# Nanobody replacements against a ribonuclease P protein

The target is the ribonuclease P protein component from an unclassified Nitrospirota bacterium.

Target sequence: MTRRSVVSPRSTRSQHLLRNSAAIRLVFKEGRRVSCPLFTLLYRRNALDHTRVGVVVGKKLGGAVWRNRSKRRFRELARLSLPRLAAGLDLLIVPKRESVTEPGQTLRESWQALLARAKLLALGNTQ

Starting nanobody, numbered sequentially along the chain: EVQLVESGGGLVQAGGSLRLSCVASGITISDYVLAWYRQPPGNERDWVATIDDEATYYADSVKGRFTVSRDNAKNTLYLQMNSLEPEDTATYYCWDIDDDIWGQGTLVTVSS

In silico complex, binder last:
Amino acid sequence: MTRRSVVSPRSTRSQHLLRNSAAIRLVFKEGRRVSCPLFTLLYRRNALDHTRVGVVVGKKLGGAVWRNRSKRRFRELARLSLPRLAAGLDLLIVPKRESVTEPGQTLRESWQALLARAKLLALGNTQ
Amino acid sequence: EVQLVESGGGLVQAGGSLRLSCVASGITISDYVLAWYRQPPGNERDWVATIDDEATYYADSVKGRFTVSRDNAKNTLYLQMNSLEPEDTATYYCWDIDDDIWGQGTLVTVSS
Repeated sequence: MTRRSVVSPRSTRSQHLLRNSAAIRLVFKEGRRVSCPLFTLLYRRNALDHTRVGVVVGKKLGGAVWRNRSKRRFRELARLSLPRLAAGLDLLIVPKRESVTEPGQTLRESWQALLARAKLLALGNTQ
Repeated sequence: EVQLVESGGGLVQAGGSLRLSCVASGITISDYVLAWYRQPPGNERDWVATIDDEATYYADSVKGRFTVSRDNAKNTLYLQMNSLEPEDTATYYCWDIDDDIWGQGTLVTVSS
């Protein structure tokens, strides 16, 4: 009987979420910062074999519904990037007010440009 | 234009308390992700605490001794520092993470 190696979408999402308070604190303590007009990214090398992504928000994004939507948008954007990201990173995204009204394609383009600028893409993926 | 101004620093004996203030203009304090950092003499800037819309995060070295709070009416972020130790000696800065704006800092000196 052949074992399946395909990871379910739900399983992949959970292992790549940065929710642990201690890990988030280390990003604040040790992380490097890069920024673009739509968001700020804090990042550090972790000791794991995979990258994790979290999102922190201020109330300037709107009510709770809008803030939760923003968290989902950025988490999904980062999750779709995982195959291209360097492994072993803890990423913390801080959305700016300008991101609230931006279309998903604009967010994706800004995200991809910032990852390239910060040299966070996997080495074997940049041909 | 966003500006942050820290105050409340000074000389205090070990075991003492101080409250630092960060007064903001150009933003509404309650709407932003804000942080306290400190720079000990001759060392790099070190993270103290961050406040977002749901939680406050503290460095292990200050957890249980320091408390972050906001006063929306005064548009002010506070850092209440209790049980101060000589290693808390530093210039303390507030940081608007969203806009990447730092204050000019306020010096805290803790004597043994």

All structures here are models, and the effects on binding are estimates that no experiment has tested.

## CDR2 and the neighboring loops

Q: Would dropping T50I from the panel mean missing a better binder?

A: No, predicted binding declines sharply. In the parent, here the starting nanobody, T50 of CDR2 rests against F28 on a target helix. Isoleucine might seem a good partner for that ring, but the mutant cannot be placed reliably on the target. The extra bulk may not fit, or the threonine hydroxyl may matter.

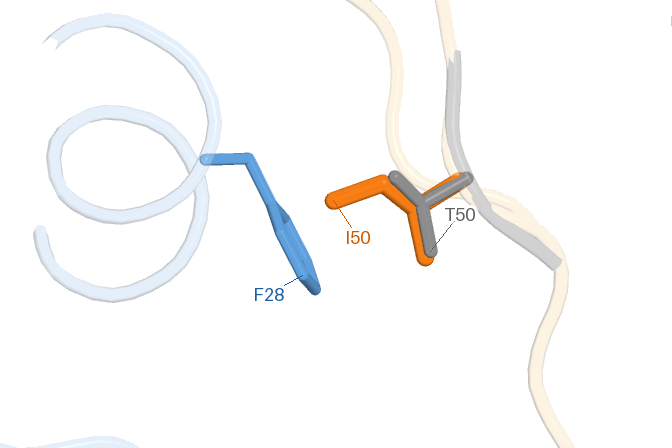
T50I beside target F28, with the mutant laid onto the parent's pose, the old side chain in gray, the new one in orange and the target in blue. Each close-up shows one of several predicted models, with close polar atoms joined by dashes; some don't hold up in repeat predictions, and the text doesn't count them.

Q: How does predicted affinity change with D53P/D98Q/D100Q?

A: It falls steeply, and no dependable pose emerges. The parent's D53 in CDR2 makes a backbone hydrogen bond with target V57 and a salt bridge with R67. Its CDR3 residues D98 and D100 pair with target K60 and R33. The mutant removes these charges, and proline also lacks a backbone NH, so no single replacement can be blamed.

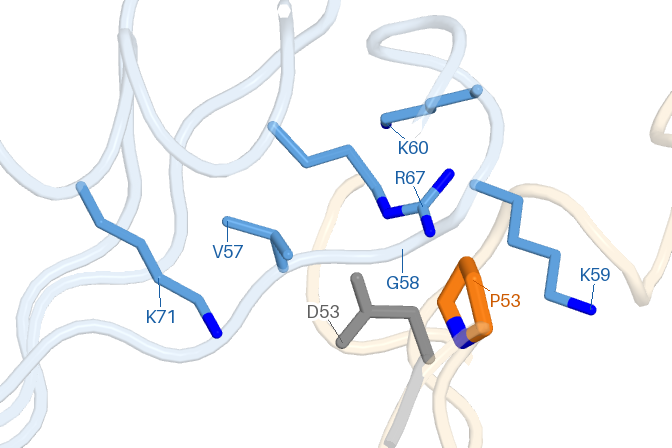
D53P, laid onto the parent's pose, with target V57, K59, R67 and K71.

Q: Is there any binding penalty from S30Y?

A: None is predicted, and no bonus either. Binder S30 in CDR1 only grazes target K59, whereas tyrosine lies against that lysine and hydrogen-bonds to it. The added contact brings no clear gain, so the parent stays.

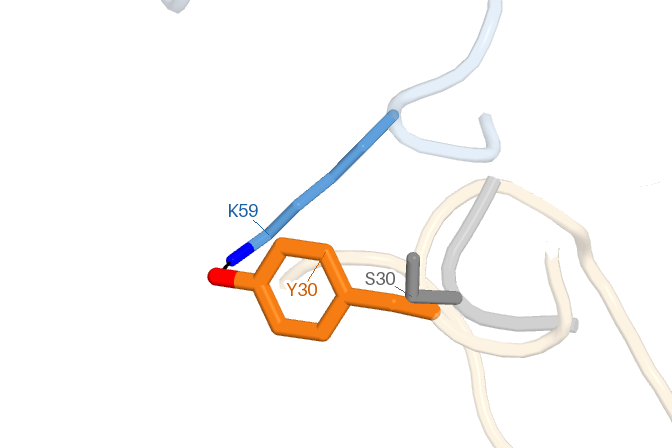
S30Y next to target K59.

Q: What is D31P/E54P/Y58F likely to do to binding?

A: Likely diminish it greatly, and the modeled placement becomes uncertain. The parent's D31 bonds backbone to backbone with target K59 and K60, its E54 pairs with target K71, and its Y58 backbone bonds to target R25. Prolines could distort CDR1 and CDR2 while removing acidic groups. Phenylalanine at 58 looks milder, but its effect is not isolated.

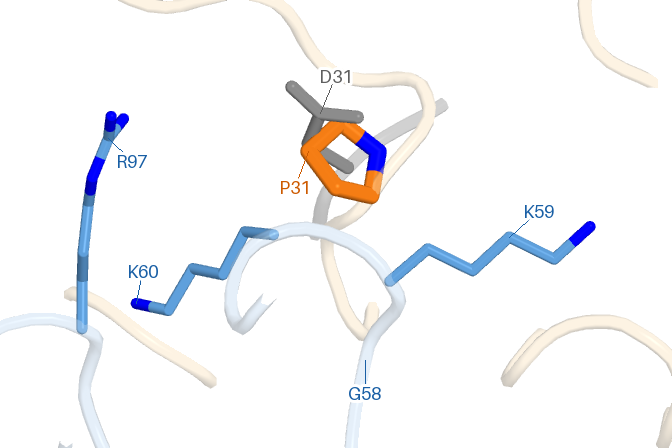
D31P with target G58, K59, K60 and R97.

Q: After D53N/Y57N/D98N, how well does the nanobody bind?

A: Probably far less well, and the model settles on no trustworthy pose. Asparagine keeps roughly the shape of binder D53 and D98 but cannot make their salt bridges with target R67 and K60. At binder position 57 it replaces a ring that covers target I24 and F28. Lost charge, lost packing or both could be responsible.

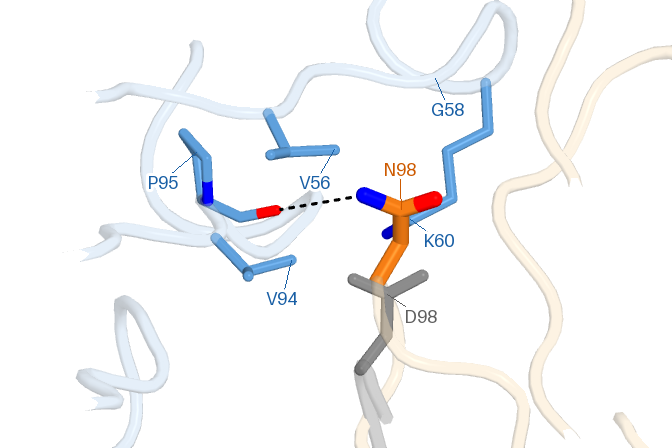
D98N among target V56, G58, K60, V94 and P95.

Q: Would dropping D31W/E54D/Y57F from the panel mean missing a better binder?

A: No, it is predicted to bind much worse and has no convincing pose. Tryptophan puts a large ring where binder D31 meets target K59 and K60. E54D shortens the reach toward target K71, and Y57F removes a hydroxyl from the ring beside target I24 and F28. The tryptophan is the most drastic change, though that does not prove it is the cause.

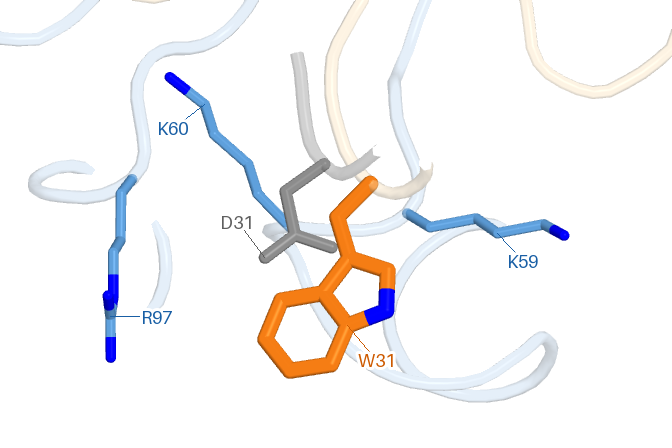
D31W with target K59, K60 and R97.

## CDR1, CDR3 and the target's lysine loop

Q: How does predicted affinity change with Y32S?

A: It rises greatly, and this mutant becomes the parent. In CDR1, Y32 leans on target K60, while the much smaller serine hydrogen-bonds to it. The binder's T28 backbone gains a bond to K60 too, and its W95 and I97 now pack against T40 on a target strand. Salt bridges from binder E54 to target K71 and binder D98 to target K60 disappear, as does the packing of binder D100 on target R33. Removing the ring seems to let the loops seat better, outweighing those losses.

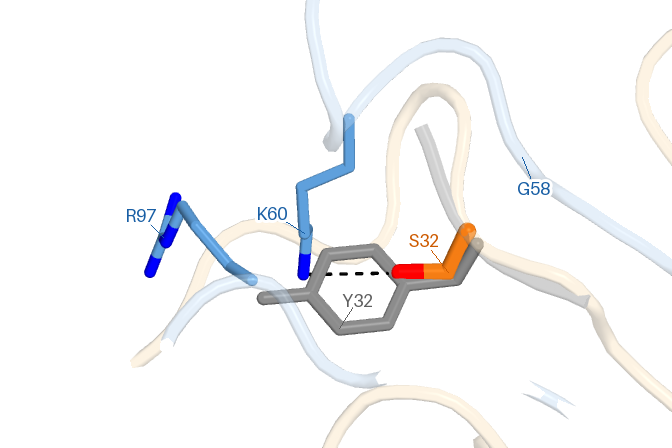
Y32S with target G58, K60 and R97.

Q: Is there any binding penalty from I29E/W95Y/I97H?

A: Yes, a large predicted one, with no reliable pose. The parent's I29 hardly reaches target K60 and may mainly support CDR1. In CDR3, W95 covers target R33, T40 and L42, while I97 contacts target T40 and V94. All three replacements are more polar, which could weaken the loop or the strand packing.

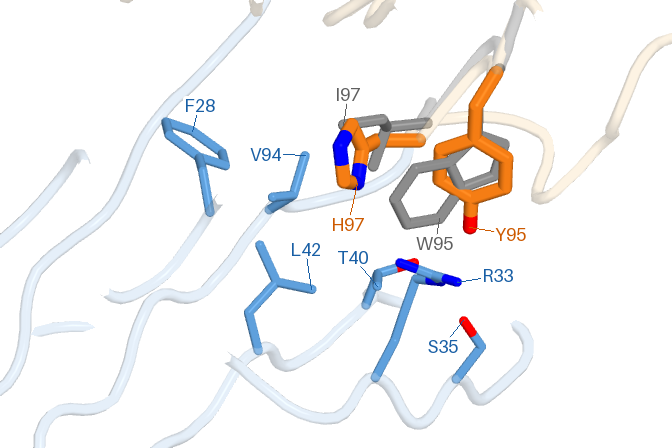
I97H and W95Y with target F28, R33, T40, L42 and V94.

Q: What is S30D likely to do to binding?

A: Likely diminish it. The parent's S30 just brushes target K60, and aspartate makes no lasting contact with the target, despite the lysines on that loop. Binder E54 regains its salt bridge with target K71, so the contacts do not explain the decline. The replacement is not kept in this parent.

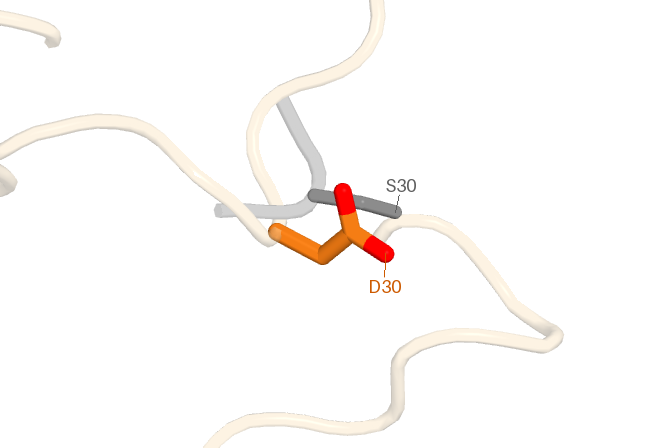
S30D, with no target residue close enough to be drawn.

Q: After S32L, how well does the nanobody bind?

A: Probably far less well, and its placement is uncertain. Leucine cannot make the hydrogen bond from binder S32 to target K60, and it brings back bulk. With both leucine and tyrosine trailing serine, this position appears to favor a small polar side chain.

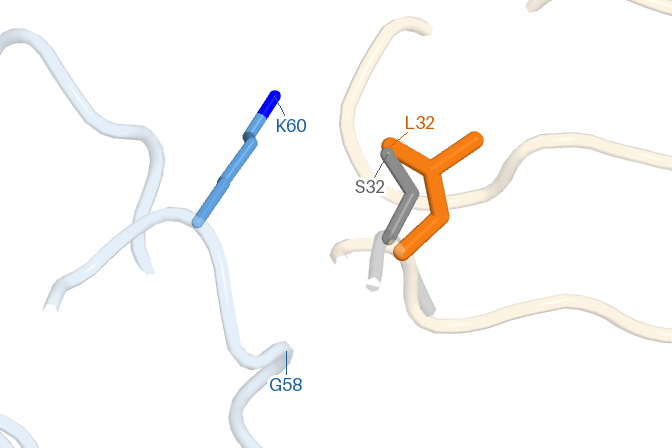
S32L beside target G58 and K60.

Q: Would dropping D98Y from the panel mean missing a better binder?

A: No, predicted binding drops sharply, and no credible pose is found. Binder D98 now makes only glancing contact with target G58, K60, V94, P95 and K96. With so many neighbors close by, a tyrosine ring may simply have no room.

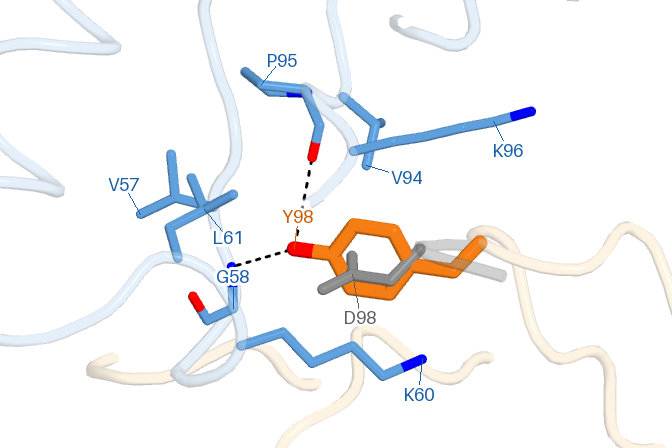
D98Y among target G58, K60, V94, P95 and K96.

## CDR3 and the target's strands

Q: How does predicted affinity change with W95E?

A: It falls steeply. Glutamate forms a salt bridge with target R33 but gives up the tryptophan's packing across R33, T40 and L42. Binder I97 also leaves target T40, and binder T28 loses its bond to target K60. New contacts from binder Y37 to target R33 and binder D98 to target K60 do not compensate. A broad ring appears to be worth more here than a complementary charge.

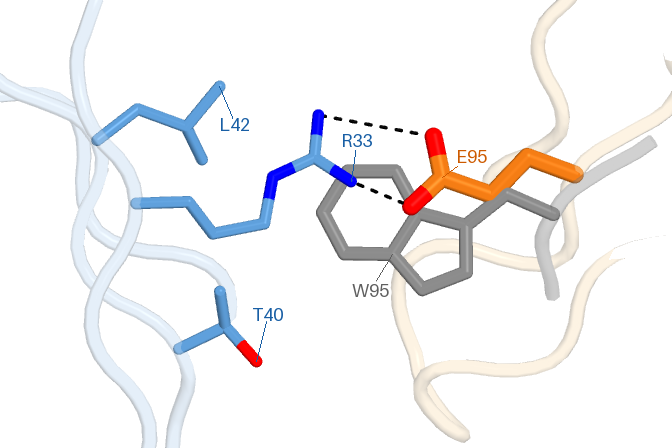
W95E with target R33, T40 and L42.

Q: Is there any binding penalty from T50W/D96E/D99Q?

A: Yes, a heavy one is predicted, and the pose becomes unreliable. The parent's D96 and D99 each form a salt bridge with target K60, and the mutant lengthens the first and neutralizes the second. It also puts tryptophan where binder T50 meets target F28. Crowding there would agree with T50I, although the CDR3 replacements may contribute.

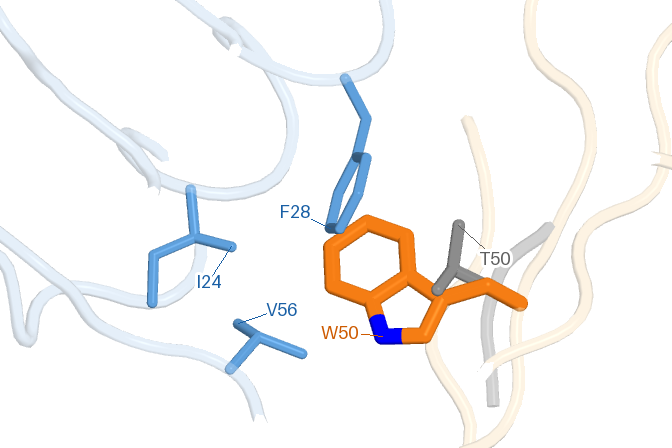
T50W, laid onto the parent's pose, with target I24, F28 and V56.

Q: What is D96V likely to do to binding?

A: Likely little or nothing. Valine loses the salt bridge from binder D96 to target K60 and finds no steady partner. Binder T28 also loses its bond to that lysine, while binder D100 gains contact with target S35. The salt bridge seems dispensable, perhaps because binder D99 also pairs with K60 in the parent. The parent stays.

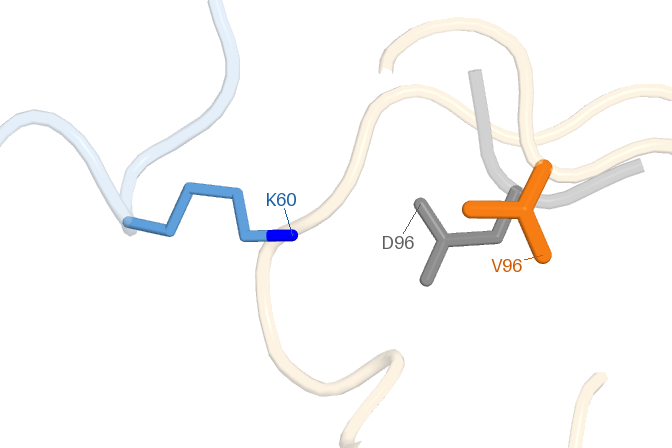
D96V near target K60.

Q: After D98G, how well does the nanobody bind?

A: Probably better than before, and this mutant becomes the parent. In place of the aspartate's glancing contacts, glycine makes a backbone hydrogen bond to target T40, and binder I97 now reaches target F28. CDR1 adjusts as well: S30 gains a backbone bond with target K59, while T28 and D31 lose theirs with target K60. Binder E54 pairs with target K71 again. Glycine's small size and flexibility may let CDR3 settle against the strand, consistent with the poor result for tyrosine.

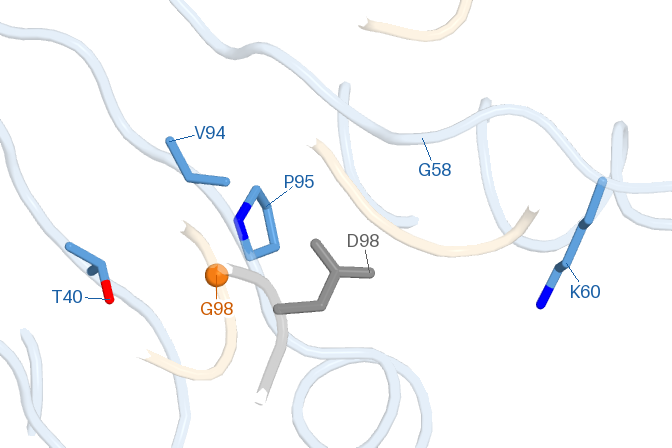
D98G with target T40, G58, K60, V94 and P95.

## The edges of the interface

Q: Would dropping S30Q/Y57Q/W95Q from the panel mean missing a better binder?

A: No, predicted binding declines. Binder Q30 keeps the serine's backbone bonds with target K59 and K60. Binder Q57 still touches target R25 but loses I24 and F28, and binder Q95 trades packing on target R33 and L42 for a hydrogen bond to R33. Binder Y37 gains contact with that arginine, while binder D100 loses its salt bridge to it. The missing rings are a plausible cause, though their effects cannot be separated.

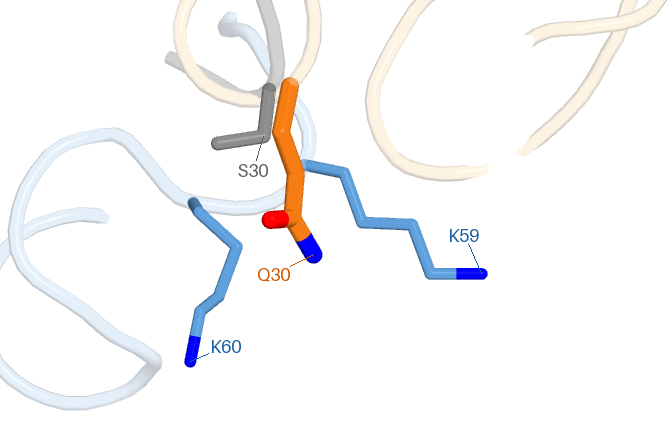
S30Q beside target K59 and K60.

Q: How does predicted affinity change with D100N?

A: It holds about steady, and the parent stays. Asparagine preserves the hydrogen bond and packing between binder D100 and target S35, but loses the salt bridge and packing with target R33. That charge pair apparently adds little here.

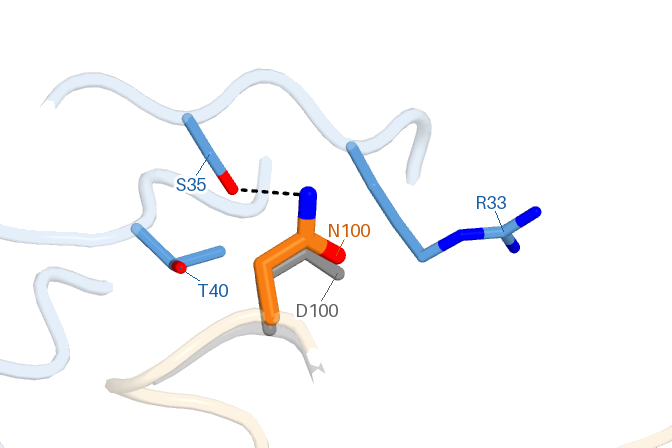
D100N with target R33, S35 and T40.

Q: Is there any binding penalty from S30H?

A: The prediction shows neither penalty nor bonus, so serine stays. Histidine keeps the backbone bond with target K59, loses the one with K60, and lies against both lysines. As with tyrosine earlier, binder position 30 accommodates a ring without clear benefit.

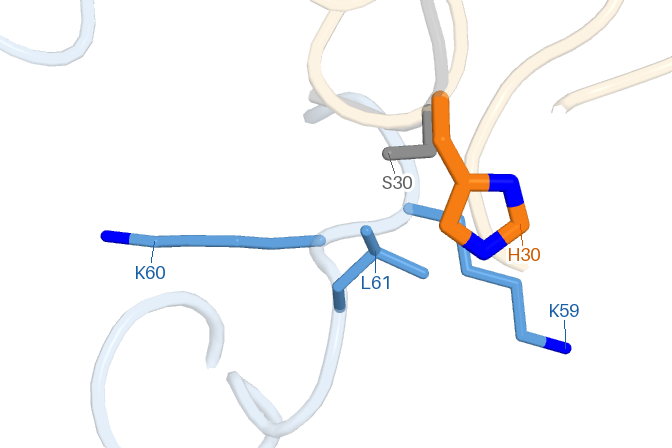
S30H with target K59, K60 and L61.

Q: What is S30D/D53E/D99N likely to do to binding?

A: Likely enhance it, and all three replacements are carried forward. Binder D30 keeps the backbone bonds with target K59 and K60 and adds packing on K59. Binder E53 retains the backbone bond with target V57 and salt bridges with R67 and K71, though it no longer packs against G58 and K59. Binder N99 still rests on target K96 but removes a negative charge near target E98.

Relief of that repulsion is plausible, but no replacement can be credited alone. S30D by itself lowers predicted affinity in the earlier parent, so it may either suit the shifted CDR1 or be carried by its companions.

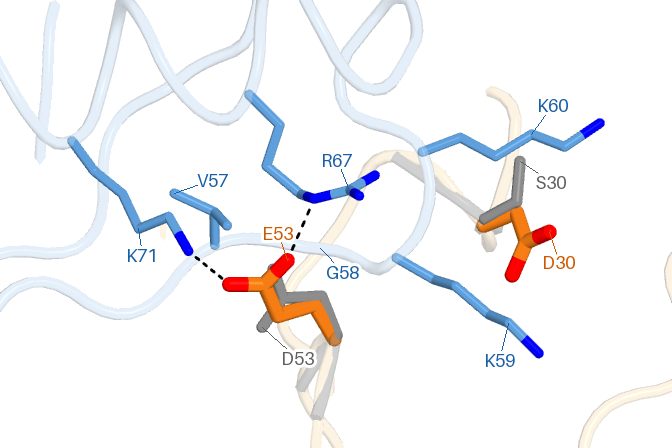
D53E and S30D with target V57, K59, K60, R67 and K71.

## The interface as a whole

The best design is Y32S/D98G/S30D/D53E/D99N. It has a confidently modeled interface and is predicted to bind far better than the starting nanobody.

Its sequence: EVQLVESGGGLVQAGGSLRLSCVASGITIDDSVLAWYRQPPGNERDWVATIDEEATYYADSVKGRFTVSRDNAKNTLYLQMNSLEPEDTATYYCWDIGNDIWGQGTLVTVSS

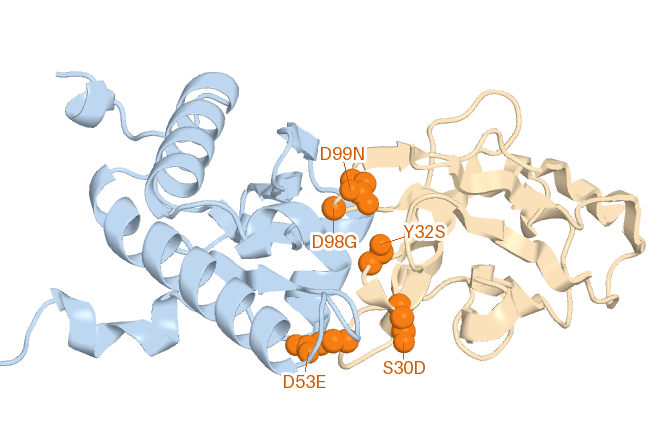
The whole final complex, with the target in pale blue, the binder in pale orange and side chains that differ from the start as orange spheres.

The predictions favor a binder that covers the target's nonpolar surface. Binder W47, T50, Y57 and I97 gather around target F28, while binder V33, W95 and I97 cover the strands around target T40, L42, V56 and V94. The preferred side chains are a large aromatic at binder position 95, a compact threonine at 50 and, on less direct evidence, a ring at 57 and a hydrophobic residue at 97.

Small residues give the clearest predicted gains: serine at binder position 32 near target K60, and glycine at 98, whose backbone bonds to target T40. Backbone bonds also tie binder position 30 to target K59 and K60, and position 53 to target V57.

Acidic residues appear useful in particular places. The best model pairs binder E53 with target R67 and K71, binder D31 with target R97, and framework D46 with target K29, though none of these pairings is tested alone. Binder positions 96 and 100 can each lose their charge at little predicted cost, and a neutral residue at 99 avoids repelling target E98.

The predictions argue against bulk at binder positions 32, 50 and 98, against trading the packing of W95 for a salt bridge and, more tentatively, against prolines in the contacting parts of CDR1 and CDR2.